# Minibinder variants against the phosphatase CheX

The target was CheX from Bacillaceae, a phosphatase that acts on the phosphorylated chemotaxis protein CheY-P. Its binding site was a largely helical surface with an adjoining loop, and the binder was a 92-residue miniprotein.

Target sequence, which may be one domain of the protein: MSPSENINQLIHRALDSFKTVIPLEMSFDSPQVHTEKLATIALGVLIELTGDIRGQLIIQGEKTAFQEIGESMFGMQLDGDMLHSFTGELGNMIAGTLSSSIAQSGIHMDITPPDVINEQEKEFHFLHRLHTPVLLKNQLQMQIIVELEEAS

Starting binder sequence: SSKFEKERLGLKIHARHVLKDLDEDFEKGEGPSEEAEEAAKKLKKIIKKFEKKYGDEDKVLKLAKKAIKIFDKEEPSDKAIEKIEKLRKELV

Predicted complex (target, then binder):
Amino acid sequence: MSPSENINQLIHRALDSFKTVIPLEMSFDSPQVHTEKLATIALGVLIELTGDIRGQLIIQGEKTAFQEIGESMFGMQLDGDMLHSFTGELGNMIAGTLSSSIAQSGIHMDITPPDVINEQEKEFHFLHRLHTPVLLKNQLQMQIIVELEEAS
Amino acid sequence: SSKFEKERLGLKIHARHVLKDLDEDFEKGEGPSEEAEEAAKKLKKIIKKFEKKYGDEDKVLKLAKKAIKIFDKEEPSDKAIEKIEKLRKELV
Repeated sequence: MSPSENINQLIHRALDSFKTVIPLEMSFDSPQVHTEKLATIALGVLIELTGDIRGQLIIQGEKTAFQEIGESMFGMQLDGDMLHSFTGELGNMIAGTLSSSIAQSGIHMDITPPDVINEQEKEFHFLHRLHTPVLLKNQLQMQIIVELEEAS
Repeated sequence: SSKFEKERLGLKIHARHVLKDLDEDFEKGEGPSEEAEEAAKKLKKIIKKFEKKYGDEDKVLKLAKKAIKIFDKEEPSDKAIEKIEKLRKELV
């Protein structure tokens, strides 16, 4: 499967996994080539992908988006250390769902422990990168970003 | 498996909430506040539901039960505060 086909499959399965895990009404824009090399991430989670597919999954948005997800799932407002821990575990759940989905295609992919990003600049070094804007409850914006290392 | 992981995360979050409220109360030299009691009541229900669905082997379930034991049995002291802080770290 070509790098183009791999990243397109990856982003679409990532969107399905995001939708499966998060119990909120949402809409996705079409996946787009992500060309920005530097972005400030208010809150997000980065998960490294290893095995047959190597790259990164990044889920990011405003704190309020993650707080709303947490409140919907658990009935309480999360902040501070609890919001940080929740953001990491949310990434784990989405990436684990993605890994299981990919395995159905016969592709082995492992995930690494989540890296929570809080009000940091992120520099992107990618050959193949797509992102999908997500709108939660018609008002809260997030992005799902997938990146793949170049296959030789 | 997504439902299991979500419910296990719920145990962690509610257990940390009980311990945070209790830590604040014990730092003042006081017994459990109304806030801590309400949080513990909710966590007890979540523990019971989780145990009924998934059994009693999960590590996070065991840690959540420890939080309830501390809530039920400990009184304000430096030793109790140390137990609370240690358990909060295990629930990260």

The site included the target's nonpolar Val21, Met73, Phe74, Met82, Phe86 and Met93 on helices, Met76 and Leu78 in the loop, and the polar Asp81, Ser85 and Glu89. The binder lay against it with helix 1. All structures and outcomes were computed rather than measured, so every effect on binding should be read as a prediction. Each mutant was compared with the parent sequence, meaning the best design up to that point, and a mutation was carried forward only where stated.

1. K79E reversed the charge of Lys79 in the binder's helix 4, a residue with no lasting contact with the target. The modelled interaction stayed about the same. Glu79 also sat away from CheX, which probably explained why the charge mattered so little.

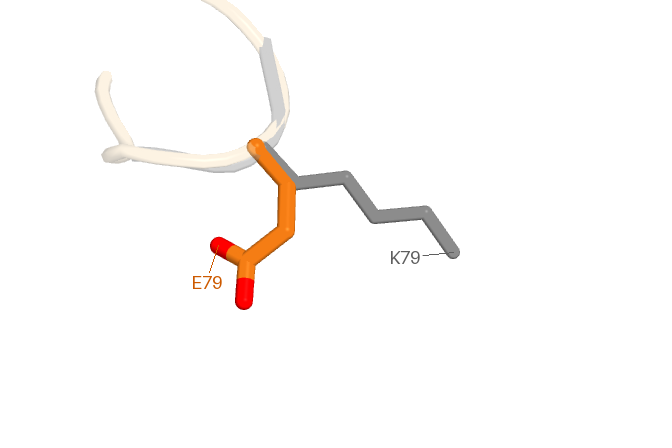
K79E, with the old binder overlaid on the new pose, the old side chain gray and the new one orange; target residues, blue in other close-ups, are too distant to appear. Only one of the repeated predictions is pictured each time, with dashes for its possible hydrogen bonds; a bond that most other predictions lack is treated as absent in the text.

2. K6V placed a short, branched side chain in helix 1, where the binder's Lys6 had rested against the target's Met73 and Phe74. Predicted binding was essentially unchanged. Val6 leaned on the target's Met93 instead, so a new nonpolar contact may have made up for those of the lysine's long carbon chain.

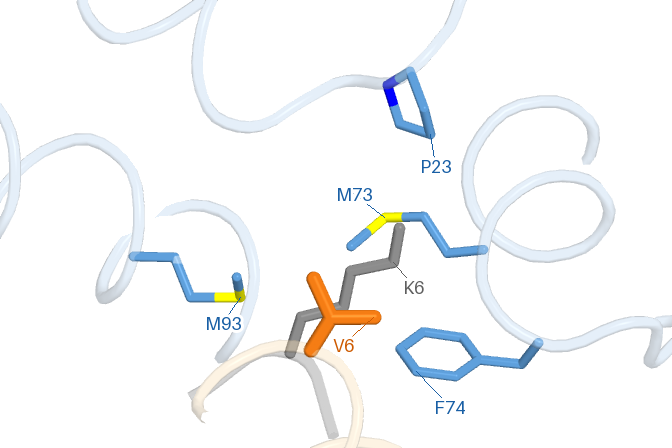
K6V beside the target's Pro23, Met73, Phe74 and Met93.

3. K69E put an acid in the binder's helix 3, where Lys69 had no persistent partner on the target. This mutant was expected to bind about as well as the parent sequence. Glu69 found no partner either, as suited a position outside the interface.

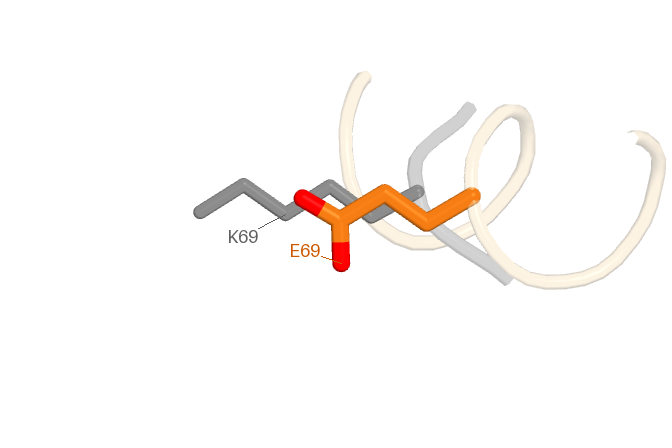
K69E, with no target residue near enough to be drawn.

4. G10I added a bulky side chain at the binder's Gly10, a helix 1 residue that only grazed the target's Phe74. The modelled interaction got weaker, and the mutant could not be placed on CheX with confidence. Glycine probably left room for the phenylalanine ring to approach the helix, and isoleucine would have crowded it.

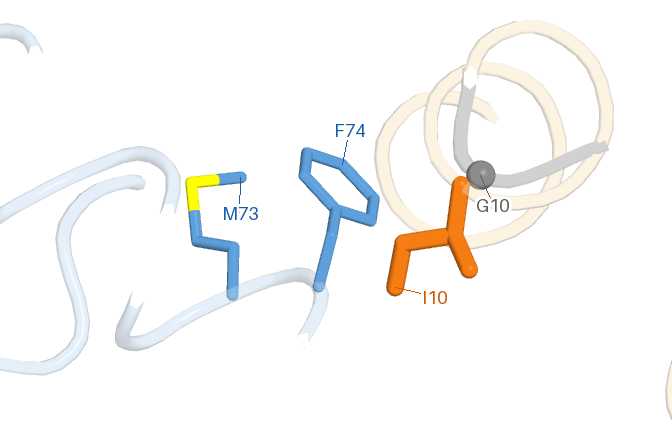
G10I overlaid on the parent's pose, near the target's Met73 and Phe74.

5. E5L exchanged an acid for leucine in helix 1, where the binder's Glu5 had just brushed the target's Met93. The result was expected to be a stronger binder, and E5L entered the parent sequence. Leu5 made only light contact with the target's Asn92 and Met93, so contacts alone did not explain the gain. Removing a charge beside methionine and near the target's acidic Glu89 may have helped.

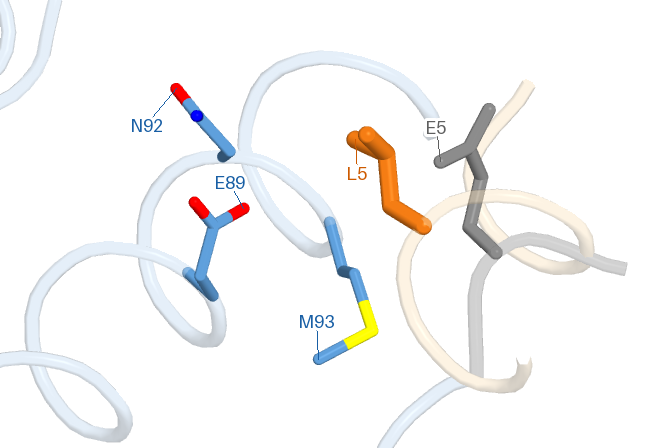
E5L with the target's Glu89, Asn92 and Met93.

6. I13L moved the branch point of the binder's Ile13, a helix 1 residue nestled among the target's Phe74, Met76, Leu78 and Met82. The computed interaction held steady. Leu13 kept these neighbors except for Leu78, and the binder's Arg16 gained a hydrogen bond to the target's Ser85. The patch apparently accepted another aliphatic side chain of the same size.

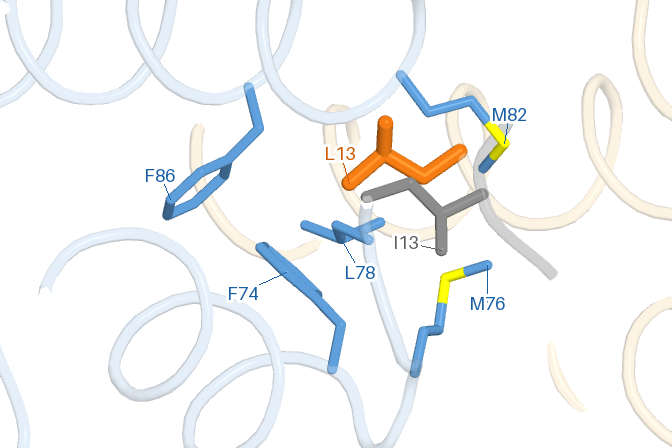
I13L among the target's Phe74, Met76, Leu78, Met82 and Phe86.

7. H14I replaced His14 in the binder's helix 1, which had lain against the target's Phe74 and Met76 and formed a hydrogen bond to the Phe74 backbone. A much weaker binder was predicted, with no reliable placement on the target. Isoleucine offered neither a flat ring nor a hydrogen-bonding side chain, and either loss could have been responsible.

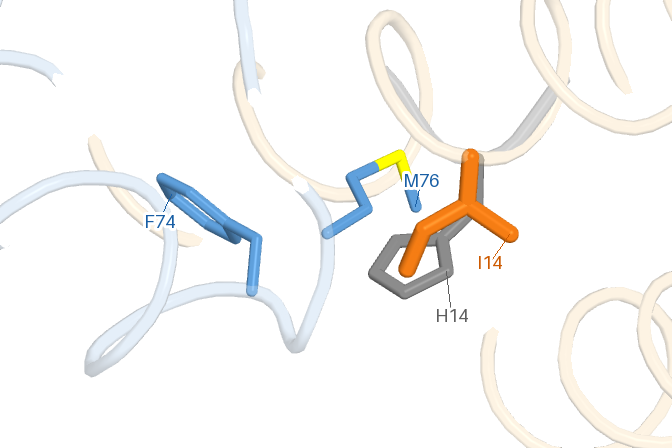
H14I overlaid on the parent's pose, beside the target's Phe74 and Met76.

8. I13D introduced a short acid where the binder's Ile13 met the target's Phe74, Met76, Leu78 and Met82. The modelled interaction got far weaker, and no dependable bound arrangement emerged. A carboxylate in this greasy patch would likely have had to shed its water with no polar partner in return.

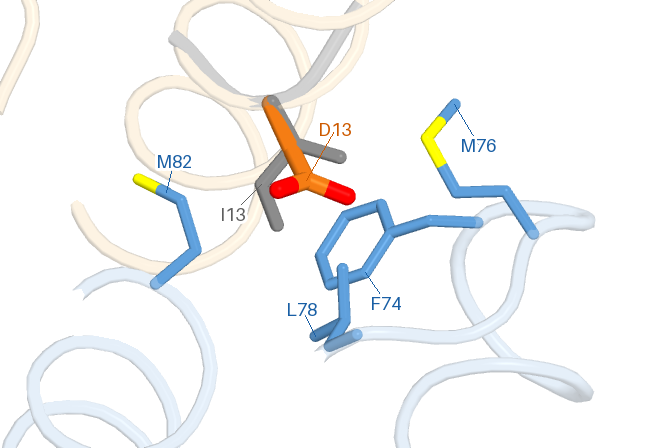
I13D overlaid on the parent's pose, with the target's Phe74, Met76, Leu78 and Met82.

9. I13R put a long, positively charged side chain in place of the same isoleucine, facing the same nonpolar target residues. This mutant was also expected to be a far weaker binder, and its position on CheX was uncertain. Together with I13D, it suggested that the patch disfavored charge of either sign, though arginine's size may have added to the cost.

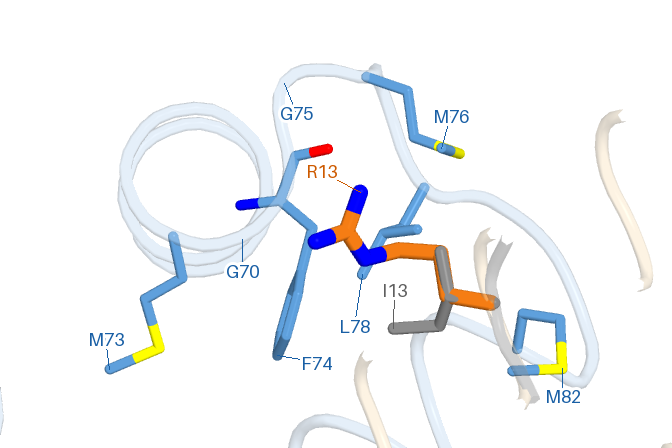
I13R overlaid on the parent's pose, with target residues including Met73, Phe74, Met76, Leu78 and Met82.

10. S2L enlarged Ser2 at the start of the binder's helix 1, which had only skimmed the target's Val21, Met93 and Thr97. The modelled interaction got stronger, and S2L joined E5L in the parent sequence. Leu2 settled against Val21 and Met93, probably covering nonpolar surface that serine was too small to reach. The binder's Lys6 also shifted, leaving the target's Phe74 to lie against Val21 and donate a hydrogen bond to its backbone, which may have contributed.

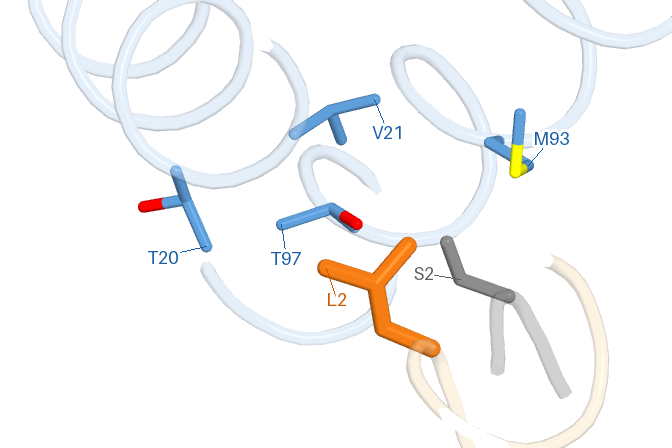
S2L with the target's Thr20, Val21, Met93 and Thr97.

11. I13K substituted lysine for the binder's Ile13, which in this parent sequence touched the target's Phe74, Met76 and Leu78. Predicted binding became much weaker, and the model gave no trustworthy pose. Lysine's carbon chain presumably could not offset the cost of bringing its charged tip into a hydrophobic patch.

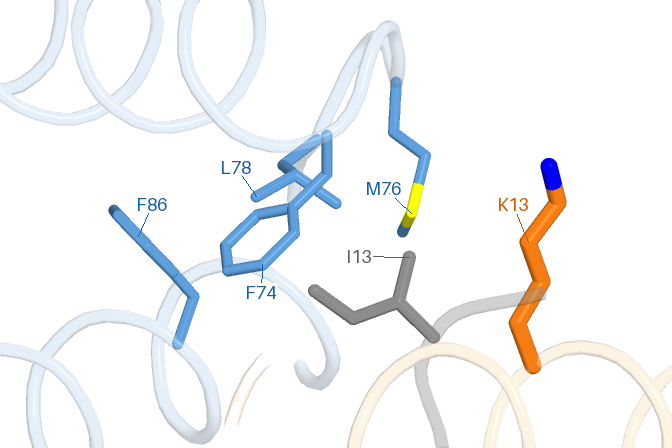
I13K near the target's Phe74, Met76, Leu78 and Phe86.

12. L5V shortened the binder's Leu5, which by then rested on the target's Met93. The mutant was expected to be neither a stronger nor a weaker binder to any clear degree, so leucine stayed. Val5 maintained the Met93 contact. Alongside E5L, this suggested that nonpolar character mattered more here than exact length.

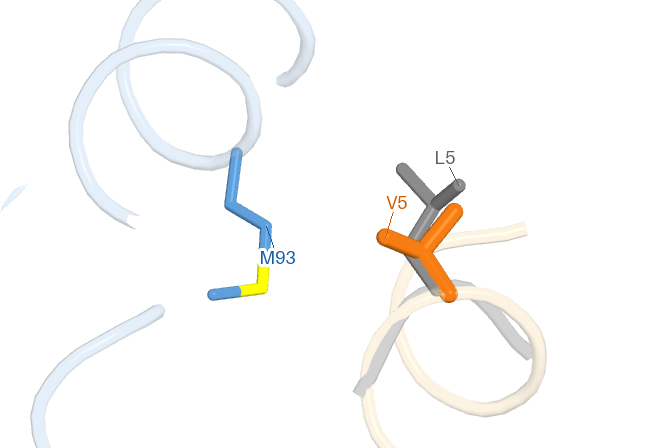
L5V next to the target's Met93.

13. I13W brought a large aromatic ring system to the spot where the binder's Ile13 contacted the target's Phe74, Met76 and Leu78. The modelled interaction weakened sharply. Trp13 retained Phe74 but traded the loop residues for the target's Ser85, Phe86 and Glu89, while the binder's Leu5 came off the target's Met93. Tryptophan was probably too large for the space and disturbed how the helix sat.

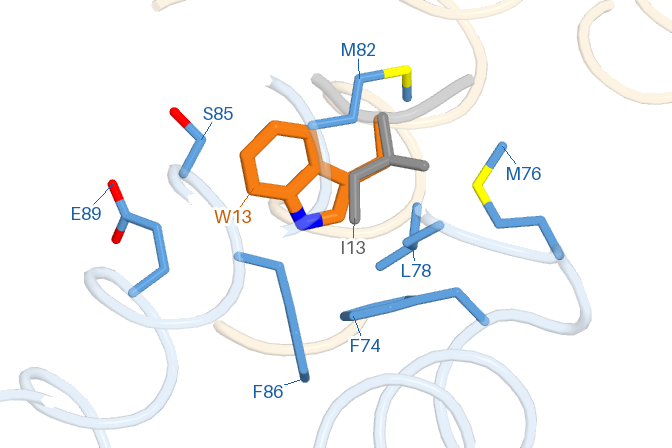
I13W among the target's Phe74, Met76, Leu78, Met82, Ser85, Phe86 and Glu89.

14. K6D shortened the binder's Lys6 and reversed its charge. The lysine had lain along the target's Val21 and Met73, with a hydrogen bond to the Val21 backbone. A far weaker binder was expected. Asp6 made only glancing contact with the target's Met73, Phe74 and Met93. Since valine had been tolerated in an earlier parent sequence, the likely problem was a short acid against nonpolar surface, perhaps compounded by the lost hydrogen bond.

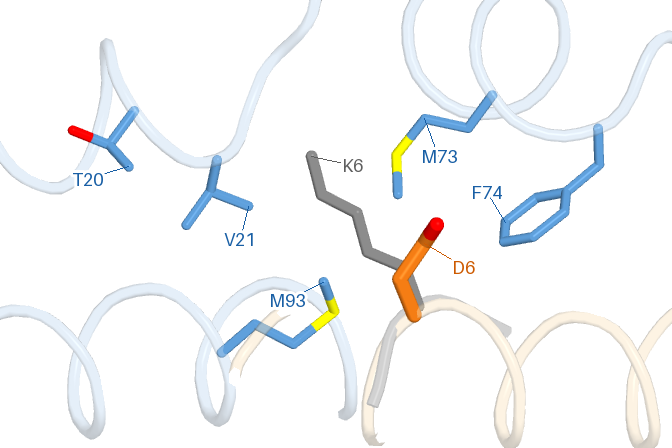
K6D with the target's Thr20, Val21, Met73, Phe74 and Met93.

15. I13H set a polar ring in place of the binder's Ile13, the neighbor of the target's Phe74, Met76 and Leu78. The computed interaction got much weaker. His13 reached the target's Phe74, Met76, Ser85 and Phe86 but not Leu78, and the binder's Leu5 again lost the target's Met93. Histidine's polarity and flat shape seemed a poor substitute for an aliphatic side chain, even though it still touched the patch.

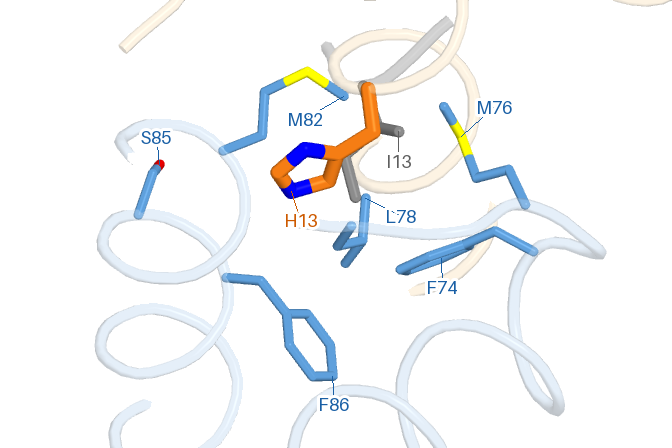
I13H among the target's Phe74, Met76, Leu78, Met82, Ser85 and Phe86.

16. K12G removed the side chain of Lys12 in the binder's helix 1, which had formed a salt bridge with the target's Glu89. Little changed in predicted binding. Gly12 had no stable contact with CheX, while the binder's Arg16 picked up a hydrogen bond to the target's Ser85. The salt bridge may have been worth little, or the new bond may have compensated for it.

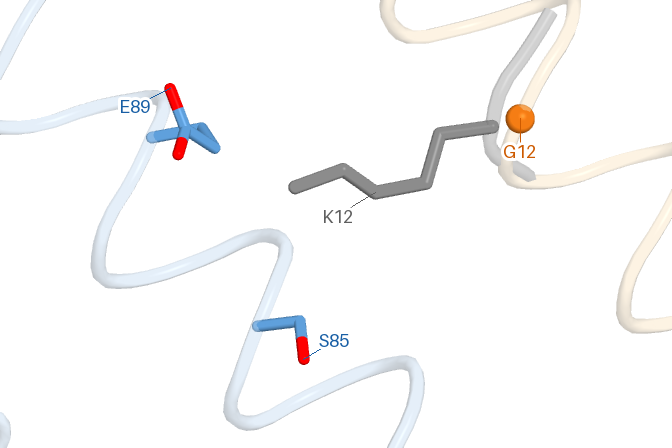
K12G near the target's Ser85 and Glu89.

17. K12Y placed an aromatic ring at the binder's Lys12, the salt-bridge partner of the target's Glu89. This mutant was expected to be a weaker binder, although Tyr12 lay against the target's Ser85 and formed a hydrogen bond with it. Glycine had given up the salt bridge without a clear penalty, so the ring's bulk was a more plausible cause, but the contacts did not settle the matter.

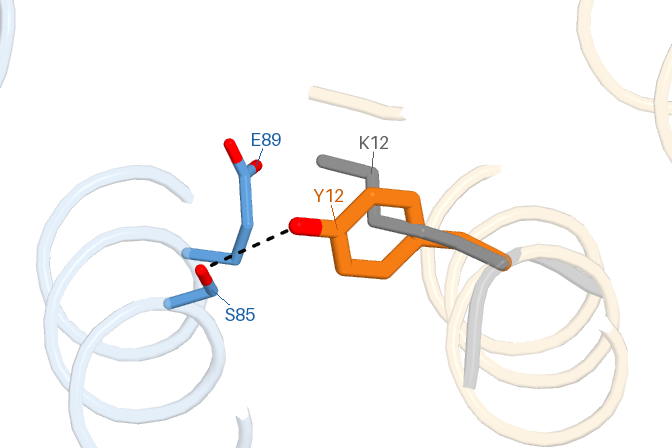
K12Y beside the target's Ser85 and Glu89.

18. R16E reversed the charge of Arg16 in the binder's helix 1, which had made a salt bridge with the target's Asp81 and leaned on its Met82. The modelled interaction got far stronger, and the mutation was kept. Glu16 still lay against Met82, and the binder's C-terminal Val92 now reached that methionine too. The contacts did not readily explain so large a gain after the loss of a salt bridge. The shorter side chain may have made room for Val92, or its charge may have steadied a helix rich in basic residues.

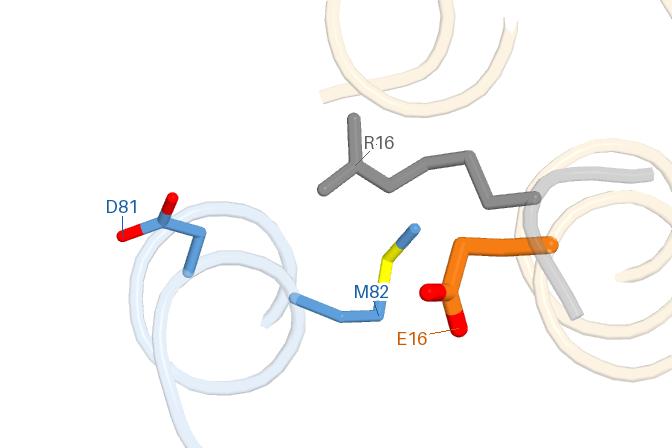
R16E with the target's Asp81 and Met82.

The best design overall was S2L+E5L+R16E. It was expected to be a far stronger binder than the starting sequence, and its interface was modelled with confidence.

Final binder sequence: SLKFLKERLGLKIHAEHVLKDLDEDFEKGEGPSEEAEEAAKKLKKIIKKFEKKYGDEDKVLKLAKKAIKIFDKEEPSDKAIEKIEKLRKELV

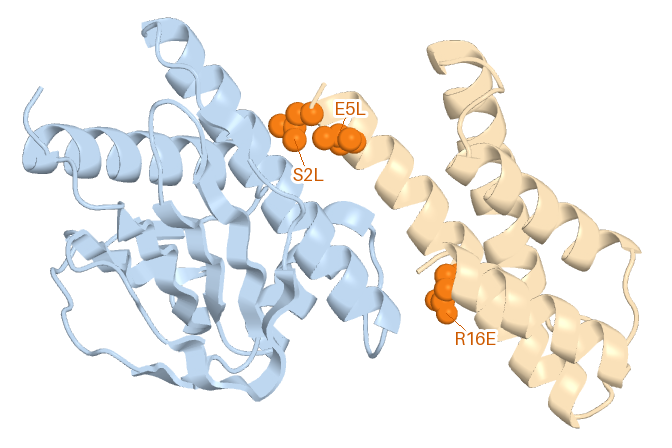
The whole final complex, with the target pale blue, the binder pale orange and the side chains that differ from the start as orange spheres.

The predictions favored a binder helix that laid medium-sized aliphatic side chains along the methionine-rich surface of CheX. At one end, they preferred leucine at binder position 2, against the target's Val21 and Met93, and leucine or valine at position 5. Further along, position 13 needed isoleucine or leucine against the target's Phe74 and Met76. Between these, the binder's Leu9 contacted the target's Phe74, Phe86 and Glu89, but it was never varied, and neither was the binder's His17 beside the target's Met76.

The models also favored keeping the binder's small Gly10 and the ring of His14, with glutamate rather than arginine at position 16, next to the target's Met82. Lysine suited position 6, where valine did about as well in the starting background. The salt bridge from the binder's Lys12 appeared dispensable, and charge reversals at the remote positions 69 and 79 made little difference. The choices that the predictions argued against were charged or aromatic residues at position 13, aspartate at 6 and isoleucine at 14, and less strongly isoleucine at 10 and tyrosine at 12.